The target is a RidA family protein from unclassified Ramlibacter.

Target sequence: MSIEKIQVGNALDVNKRGTTSVPAAAANGLVYTYGITAIDPQKGGVIAGDIETQTRRVLDNLQMALQAAGSSLSQAVYTTVYLRDIRGDYAGFNKAYDDYFGSNPIPRTVVQAVIRSPDARVQIQIVALQGAGKGGQ

Starting binder sequence: MEELLKEILTPEKRKVFKENPYFKLSLRLSVEDYQKRGLSEEEVKKRGKIDAVALYHMAKDSGGKDGALTQQQKENLERWKKRLEQ

Modelled complex:
């Protein structure tokens, strides 16, 4: 039994001083991502923009991390969403989020939190299925 | 496969798909994975369309034309391909 550590090959890879995190890990047919914010995947740093803009960036970043692990947003099982200002941003968050998940809803948790990056309005982590031939036939 | 991809990709996305190796290889692997899972053709199309949206945005962010595979992308795709072969 082993845990596959995933690197994306861009600014999503966490290489800062002393950090012990990776963008994603896979084990037992599941992929677990870290809490991803609206980081520019080439330059780093949280992008400017309202909650809709940042939510779309976060979901595109999650797709990158999931695809690096042999998964994708369409294989997501559960999302955990942290909003800096849930009362002000919930509607705009849902508008953007539903562009990706509205046609294939999955369980989620959406709560308010203090997010480490002060410019981030949203942080999301995902558990998803990692692709494999079921049955092995 | 090719007929299924025509239904998954809009004309605009198909142009970028042809020119971007990561988009092309990643989407093909996703569809193959869904087919190996025994998903219906309709479910495969539905999931493929979701995946294509994100891959299209990723390709556009990286210039959209001749996006050569990075070494990390090559390694990630090879690991995925090997998993499908098991």
């Amino acid at each position: 039994m082993s845990i596959e550590k995933i690197q994306v090959g861009n600014a999503l890879d966490v290489n800062k001083r002393g950090t012990t995190s990776v963008p994603a890990a896979a084990a037992n047919g599941l992929v677990y991502t870290y809490g991803i914010t609206a980081i520019d995947p080439q330059k780093g740093g949280v992008i400017a923009g309202d909650i809709e803009t940042q939510t779309r960036r976060v979901l595109d970043n999650l797709q990158m991390a999931l695809q690096a692990a042999g998964s994708s947003l369409s294989q997501a099982v559960y999302t955990t969403v942290y909003l800096r200002d849930i009362r002000g941003d919930y509607a705009g968050f849902n508008k953007a989020y539903d562009d990706y998940f509205g046609s294939n809803p999955i369980p989620r948790t959406v709560v308010q939190a203090v997010i480490r990056s002060p410019d981030a309005r949203v942080q999301i982590q995902i558990v998803a299925l990692q692709g494999a031939g079921k049955g092995g036939q | 496969m090719e007929e299924l991809l025509k239904e998954i990709l809009t004309p605009e996305k198909r142009k970028v798909f042809k020119e971007n190796p990561y988009f092309k290889l990643s989407l093909r692997l996703s569809v193959e994975d869904y087919q190996k899972r025994g998903l219906s053709e309709e479910e495969v199309k539905k999931r493929g369309k979701i995946d294509a949206v994100a891959l299209y945005h990723m390709a556009k962010d990286s210039g959209g034309k001749d996006g050569a595979l990075t070494q990390q992308q090559k390694e990630n795709l090879e690991r995925w391909k090997k998993r499908l072969e098991q």

All structures and effects described here are computed predictions, plausible but untested by experiment.

## Candidate 1

The first candidate combines p.Ser30Ala in binder helix 3, p.Arg47Glu in helix 4 and p.Arg79Ala in helix 5. The predicted effect is negative relative to the starting design, which remains the parent, meaning the best design so far.

In the parent, Arg47 rests against target Ser74 and Arg79 forms a salt bridge with target Glu4, while Ser30 has no lasting partner. The candidate cannot be placed reliably on the target. Losing the arginines is a plausible cause, but the mutations are not tested separately.

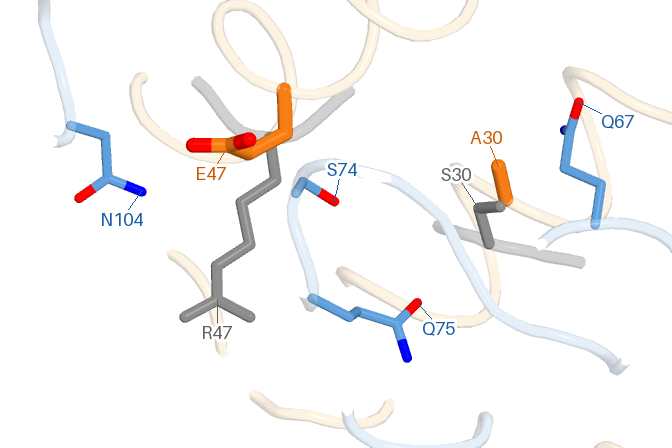
The sites of p.Arg47Glu and p.Ser30Ala, with old side chains in gray, new ones in orange, and target Gln67, Ser74, Gln75 and Asn104 in blue. These views use one predicted model apiece and draw its polar contacts as dashes; the text follows the consensus of the predictions, so the two can differ.

## Candidate 2

Next come p.Leu25Phe and p.Ser26Thr in helix 3, with p.Asp61Arg in helix 4. Their predicted effect is positive, and all three carry forward.

Binder position 61 switches partners: aspartate pairs with target Arg57, whereas arginine pairs with target Asp60, despite lying against the like-charged Arg57. Binder Thr26 settles against target Gln67, which serine only grazes, and position 25 stays out of the interface. Elsewhere, binder Arg37 gains a hydrogen bond to target Gln75, and binder Ala54 meets target Asp60. Any of these changes may contribute.

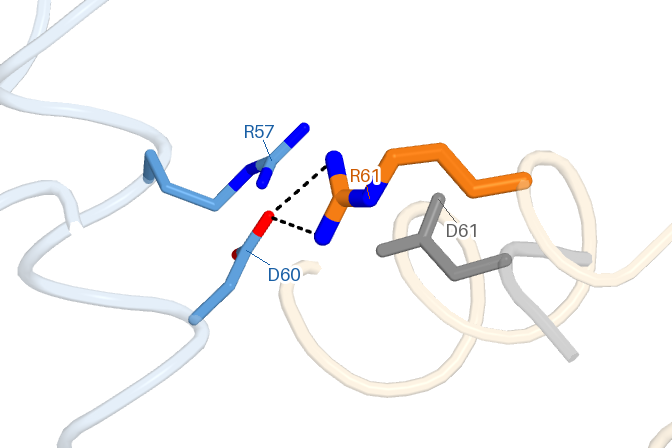
The p.Asp61Arg mutation beside target Arg57 and Asp60.

## Candidate 3

A single loop mutation, p.Leu69Ile, has a large positive predicted effect and joins the parent.

Neither side chain keeps in contact with the target. However, binder Leu55 now touches target Gln63 and binder Gln73 touches target Val8, while binder Ile50 parts from target Leu73. Isoleucine branches closer to the backbone than leucine, so it may reshape the loop and adjust the neighboring helices, though the contacts do not establish this.

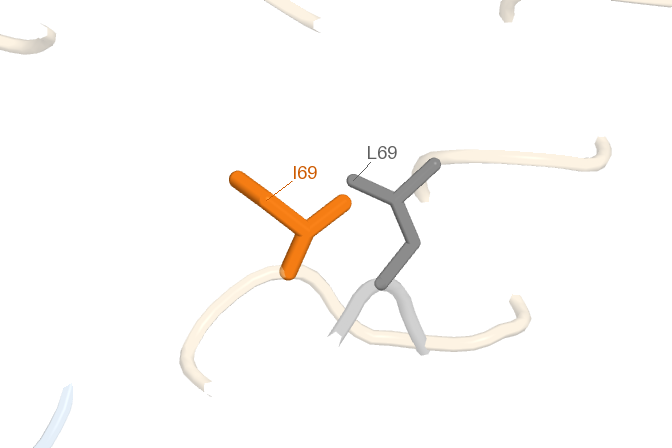
The p.Leu69Ile mutation, with no target residue near enough to show.

## Candidate 4

For p.His57Ile in helix 4, the predicted effect is strongly negative.

The parent's His57 lies against target Asp60 and hydrogen bonds to both it and target Tyr100. Isoleucine's hydrocarbon side chain cannot make those bonds, which probably explains why no convincing bound arrangement emerges. The histidine stays.

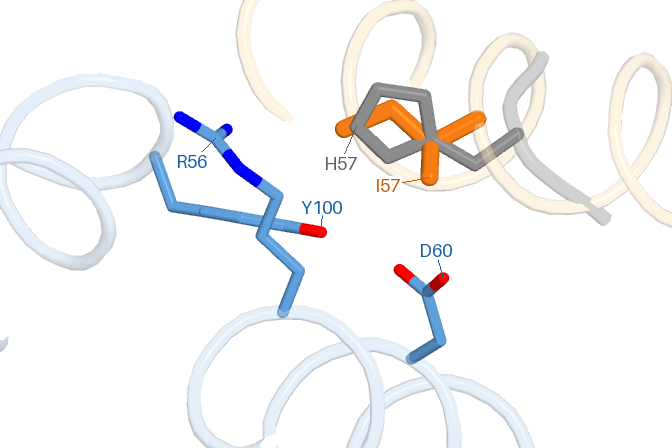
The p.His57Ile mutation among target Arg56, Asp60 and Tyr100.

## Candidate 5

The loop mutation p.Ala68Gln has an essentially neutral predicted effect, so the parent is retained.

Alanine and glutamine both touch target Gln42, and the longer polar side chain adds no hydrogen bond to the target. Binder Gln72 also loses contact with target Gln7. The extra reach appears to offer little here.

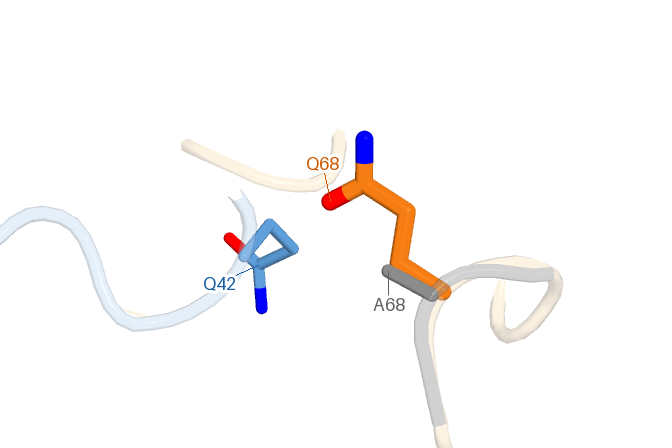
The p.Ala68Gln mutation next to target Gln42.

## Candidate 6

This candidate pairs p.Met58Asp in helix 4 with p.Gln72Tyr in helix 5. The predicted effect is sharply negative, and neither is kept.

In the parent, Met58 nestles against target Gln63 and Met64, while Gln72 runs along the target loop of Gln7, Val8 and Gly9. Aspartate puts a charge where a flexible, nonpolar side chain fits, and tyrosine may match the loop less well than glutamine. Either could explain why the candidate has no dependable placement.

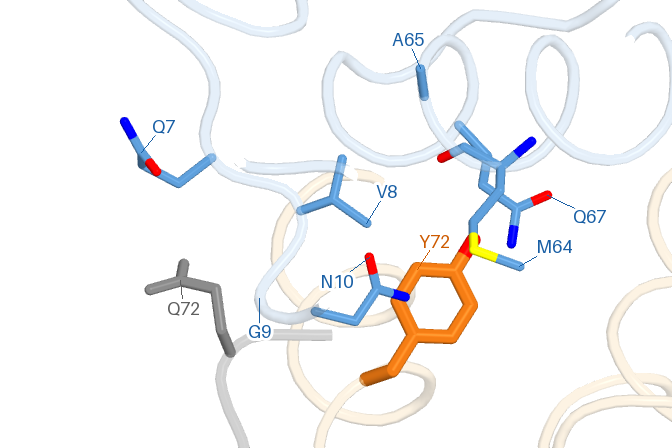
The p.Gln72Tyr mutation overlaid on the parent's pose, near target Gln7, Val8, Gly9 and Met64.

## Candidate 7

Here p.Arg37Met in a loop accompanies p.Leu55Glu in helix 4 and p.Trp80Phe in helix 5. Together they have a large negative predicted effect and are dropped.

The parent's Arg37 hydrogen bonds to target Gln75, its Leu55 leans on target Gln63, and its Trp80 covers target Gly70. A charge in place of leucine, or a smaller ring over the glycine backbone, could spoil the packing. The candidate's position is too uncertain to tell.

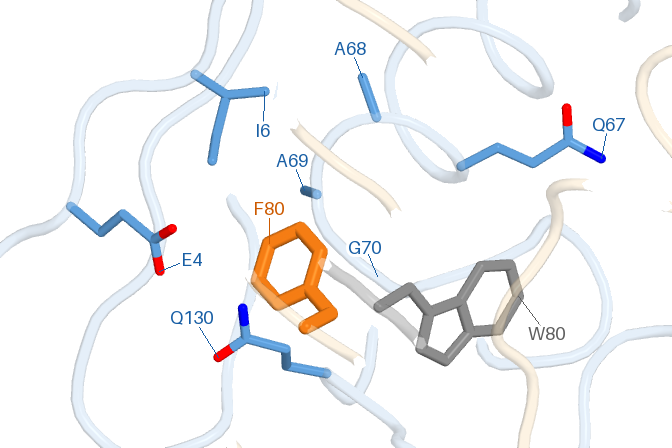
The p.Trp80Phe mutation with nearby target residues, including Gln67, Gly70 and Gln130.

## Candidate 8

With p.Arg61Gln in helix 4, plus p.Asn76Leu and p.Trp80Glu in helix 5, the predicted effect is strongly negative. The parent stands.

Glutamine lacks the charge to pair with target Asp60, leucine cannot reproduce asparagine's hydrogen bond to the backbone of target Gln7, and glutamate offers no broad ring to lay over target Gly70. No reliable complex is predicted, and the blame may be shared.

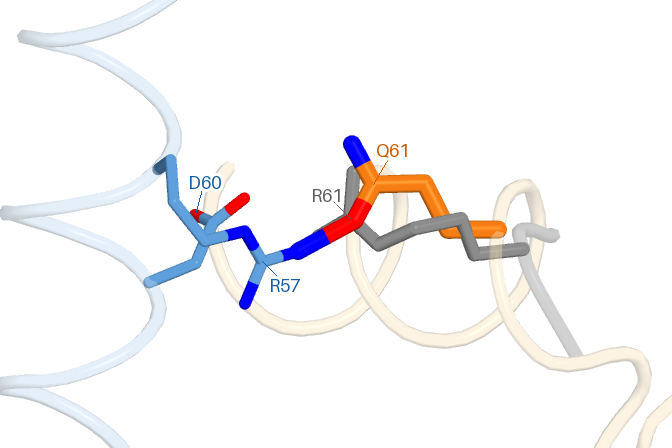
The p.Arg61Gln mutation beside target Arg57 and Asp60.

## Candidate 9

On its own, p.Asn76Trp in helix 5 has a large negative predicted effect and is discarded.

Binder Asn76 hydrogen bonds to the backbone of target Gln7 while fitting against target Ala68. With tryptophan, the binder finds no well-defined seat. This spot seems to need a compact amide, able to donate or accept a hydrogen bond at just that distance.

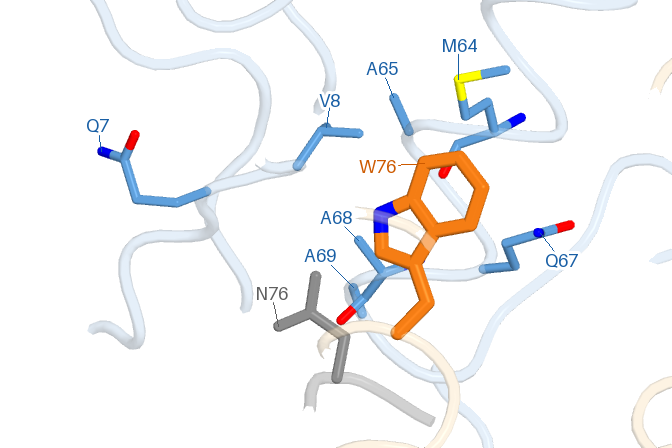
The p.Asn76Trp mutation overlaid on the parent's pose, near target Gln7, Val8 and Ala68.

## Candidate 10

Combining p.Arg37Glu in the loop with p.Leu84Phe in helix 5 gives a strongly negative predicted effect, leaving the parent unchanged.

Binder Arg37 bonds to target Gln75 and touches target Gln137, whereas binder Leu84 only brushes target Ala132. The candidate's own contacts cannot be read with confidence. The new negative charge or the bulkier ring might be responsible.

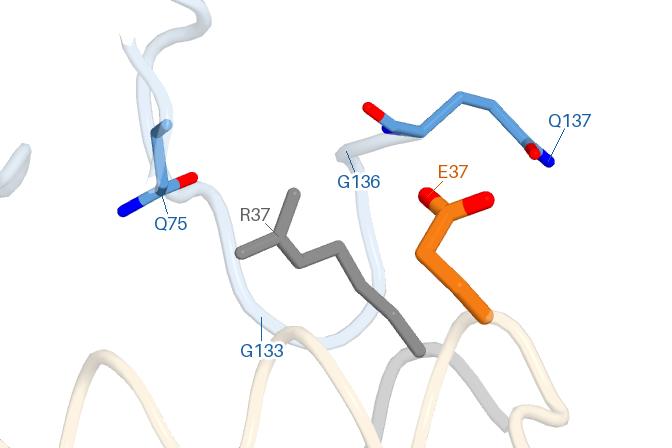
The p.Arg37Glu mutation overlaid on the parent's pose, near target Gln75 and Gln137.

## Candidate 11

The mutations are p.Tyr34Asn in helix 3 and p.Arg37Pro in the following loop. The predicted effect is positive, and this candidate becomes the parent.

Both positions give up contacts. Binder Tyr34 hydrogen bonds to target Ser72 and Ser74 and touches target Gln75, but Asn34 keeps only the Ser74 bond. Proline makes no persistent contact at all.

In exchange, binder Asp33 takes over the arginine's hydrogen bond to target Gln75, and binder Ile50 gains packing against target Leu73 and Tyr100. Smaller side chains and a stiffer loop may let their neighbors fit better, although neither mutation can be credited alone.

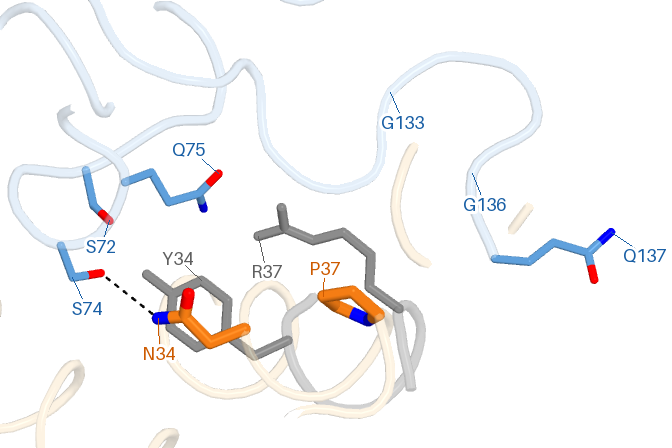
The sites of p.Tyr34Asn and p.Arg37Pro near target Ser72, Ser74, Gln75 and Gln137.

## Candidate 12

This candidate carries p.Ser30Glu in helix 3, with p.Glu43Tyr and p.Lys46Glu in helix 4. Its predicted effect is heavily negative, and it is set aside.

The parent's Lys46 lies along target Ser103 and Asn104. Its Ser30 and Glu43 merely skim target Ser72 and Asn104, respectively. Larger side chains at these margins, or the charge reversal at position 46, could disturb the fit, but there is no trustworthy bound structure to show which.

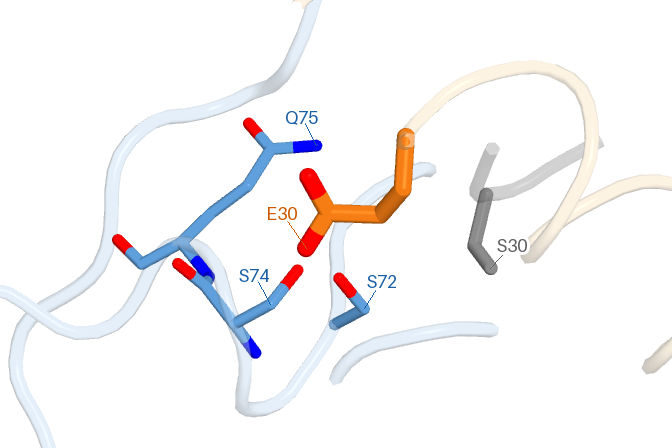
The p.Ser30Glu mutation overlaid on the parent's pose, near target Ser72, Ser74 and Gln75.

## Candidate 13

The mutation p.Tyr22Asn, in helix 3, has a large negative predicted effect. The parent keeps its tyrosine.

Binder Tyr22 hydrogen bonds to target Gln67, while asparagine, though also polar, appears too short to reach. Farther away, binder Thr70 and Gln73 lose their packing against target Gly9 and Val8, even as binder Arg61 gains packing against target Asp60. The tyrosine may therefore help orient the whole binder.

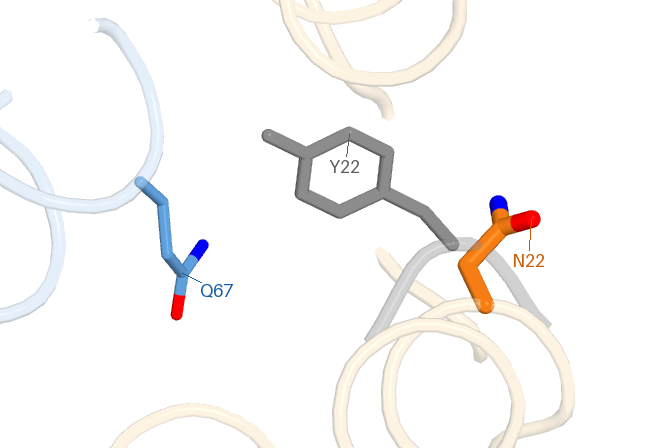
The p.Tyr22Asn mutation next to target Gln67.

## Candidate 14

Helices 3, 4 and 5 receive p.Asp33Asn, p.Val53Arg and p.Asn76Asp, respectively. The predicted effect is strongly negative, and none carries forward.

Binder Asn33 still bonds to target Gln75, but its backbone partner shifts from target Ala132 to Gly131. Binder Arg53 retains valine's contact with target Tyr100 and adds a salt bridge to target Asp99, while approaching the positive charge of target Arg56. Binder Asp76 loses hold of target Gln7 and Ala68, and binder Tyr22 and Thr26 lose their interactions with target Gln67.

The new salt bridge and added contacts around target Gly70 apparently cannot compensate. The result fits a need for asparagine at position 76, without isolating it.

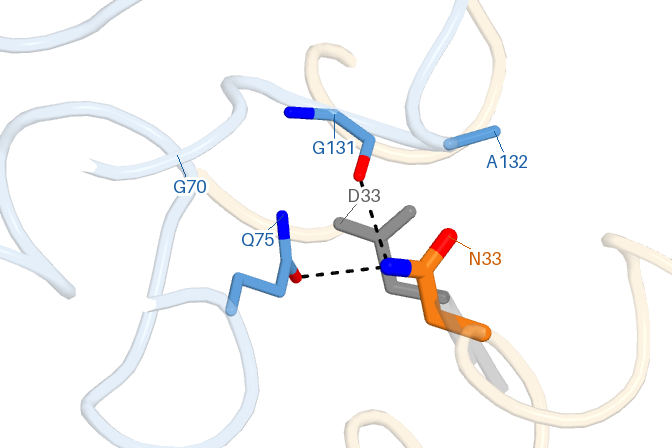
The p.Asp33Asn mutation among target Gly70, Gln75, Gly131 and Ala132.

## Candidate 15

For p.Gln72Asp in helix 5, the predicted effect is negative, so glutamine stays.

Binder Gln72 spans target Gln7, Val8 and Gly9, whereas aspartate reaches only Gly9. A longer, flexible, uncharged side chain seems better able to follow this loop.

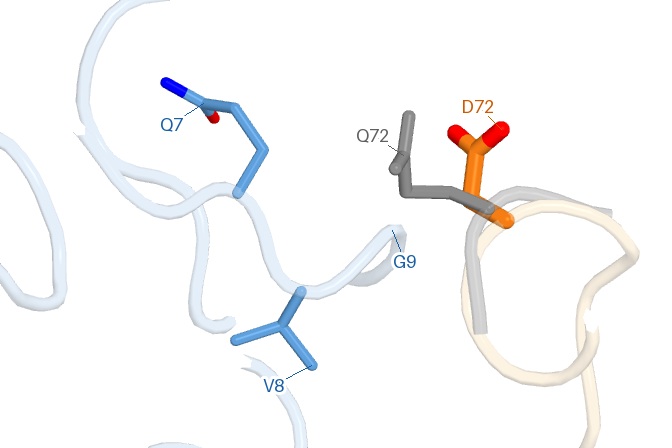
The p.Gln72Asp mutation alongside target Gln7, Val8 and Gly9.

## Candidate 16

Here p.Asn34Leu in helix 3 joins p.Asp51Leu and p.Ala54Asp in helix 4. A large negative predicted effect follows, and the parent is retained.

Binder Asp51 hydrogen bonds to the side chains of target Ser72 and Ser74 and the backbone of target Leu73 and Ser74. Binder Asn34 also bonds to that Ser74, and leucine can fill neither role. Meanwhile, binder Ala54 sits against target Asp60 and Gln63, where an aspartate risks crowding and repulsion. Any of these could explain the lack of a credible bound arrangement.

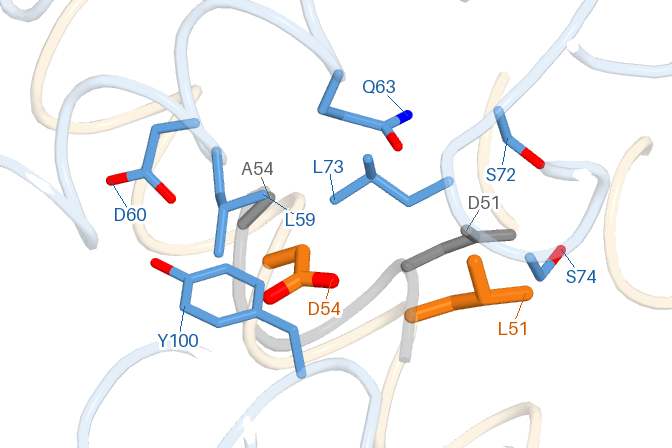
The mutations p.Ala54Asp and p.Asp51Leu overlaid on the parent's pose, near target Asp60, Gln63, Ser72, Leu73 and Ser74.

## What this target wants

The best design overall is candidate 11, predicted to be far better than the start and with a confidently modelled interface. It carries p.Leu25Phe, p.Ser26Thr, p.Tyr34Asn, p.Arg37Pro, p.Asp61Arg and p.Leu69Ile.

Final binder sequence: MEELLKEILTPEKRKVFKENPYFKFTLRLSVEDNQKPGLSEEEVKKRGKIDAVALYHMAKRSGGKDGAITQQQKENLERWKKRLEQ

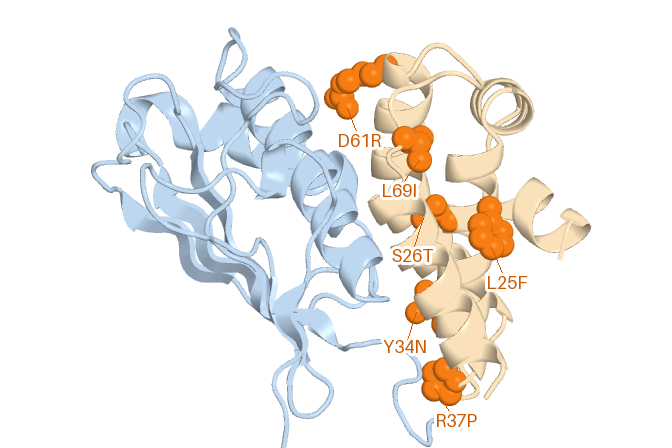
The final complex, with the target in pale blue, the binder in pale orange and side chains that differ from the start as orange spheres.

The predictions favor well-placed hydrogen bonds supported by close packing. Single mutations give the clearest evidence: a polar ring at binder His57 for target Asp60 and Tyr100, a long reach at binder Tyr22 for target Gln67, a compact amide at binder Asn76 for the backbone of target Gln7, and a longer amide at binder Gln72 along the same target loop. Isoleucine is strongly favored over leucine at binder position 69, apparently indirectly.

Grouped mutations give more tentative guidance. They favor keeping binder Asp51 for the target's Ser72 to Ser74 loop, a small residue at binder position 54, hydrophobic side chains at 55 and 58, and tryptophan at 80. Arginines at binder positions 61 and 79 suit target Asp60 and Glu4.

The predictions argue against replacing these hydrogen-bonding side chains with hydrophobic ones, shortening those that must reach the target, or putting acidic residues at packing positions, especially near target Asp60.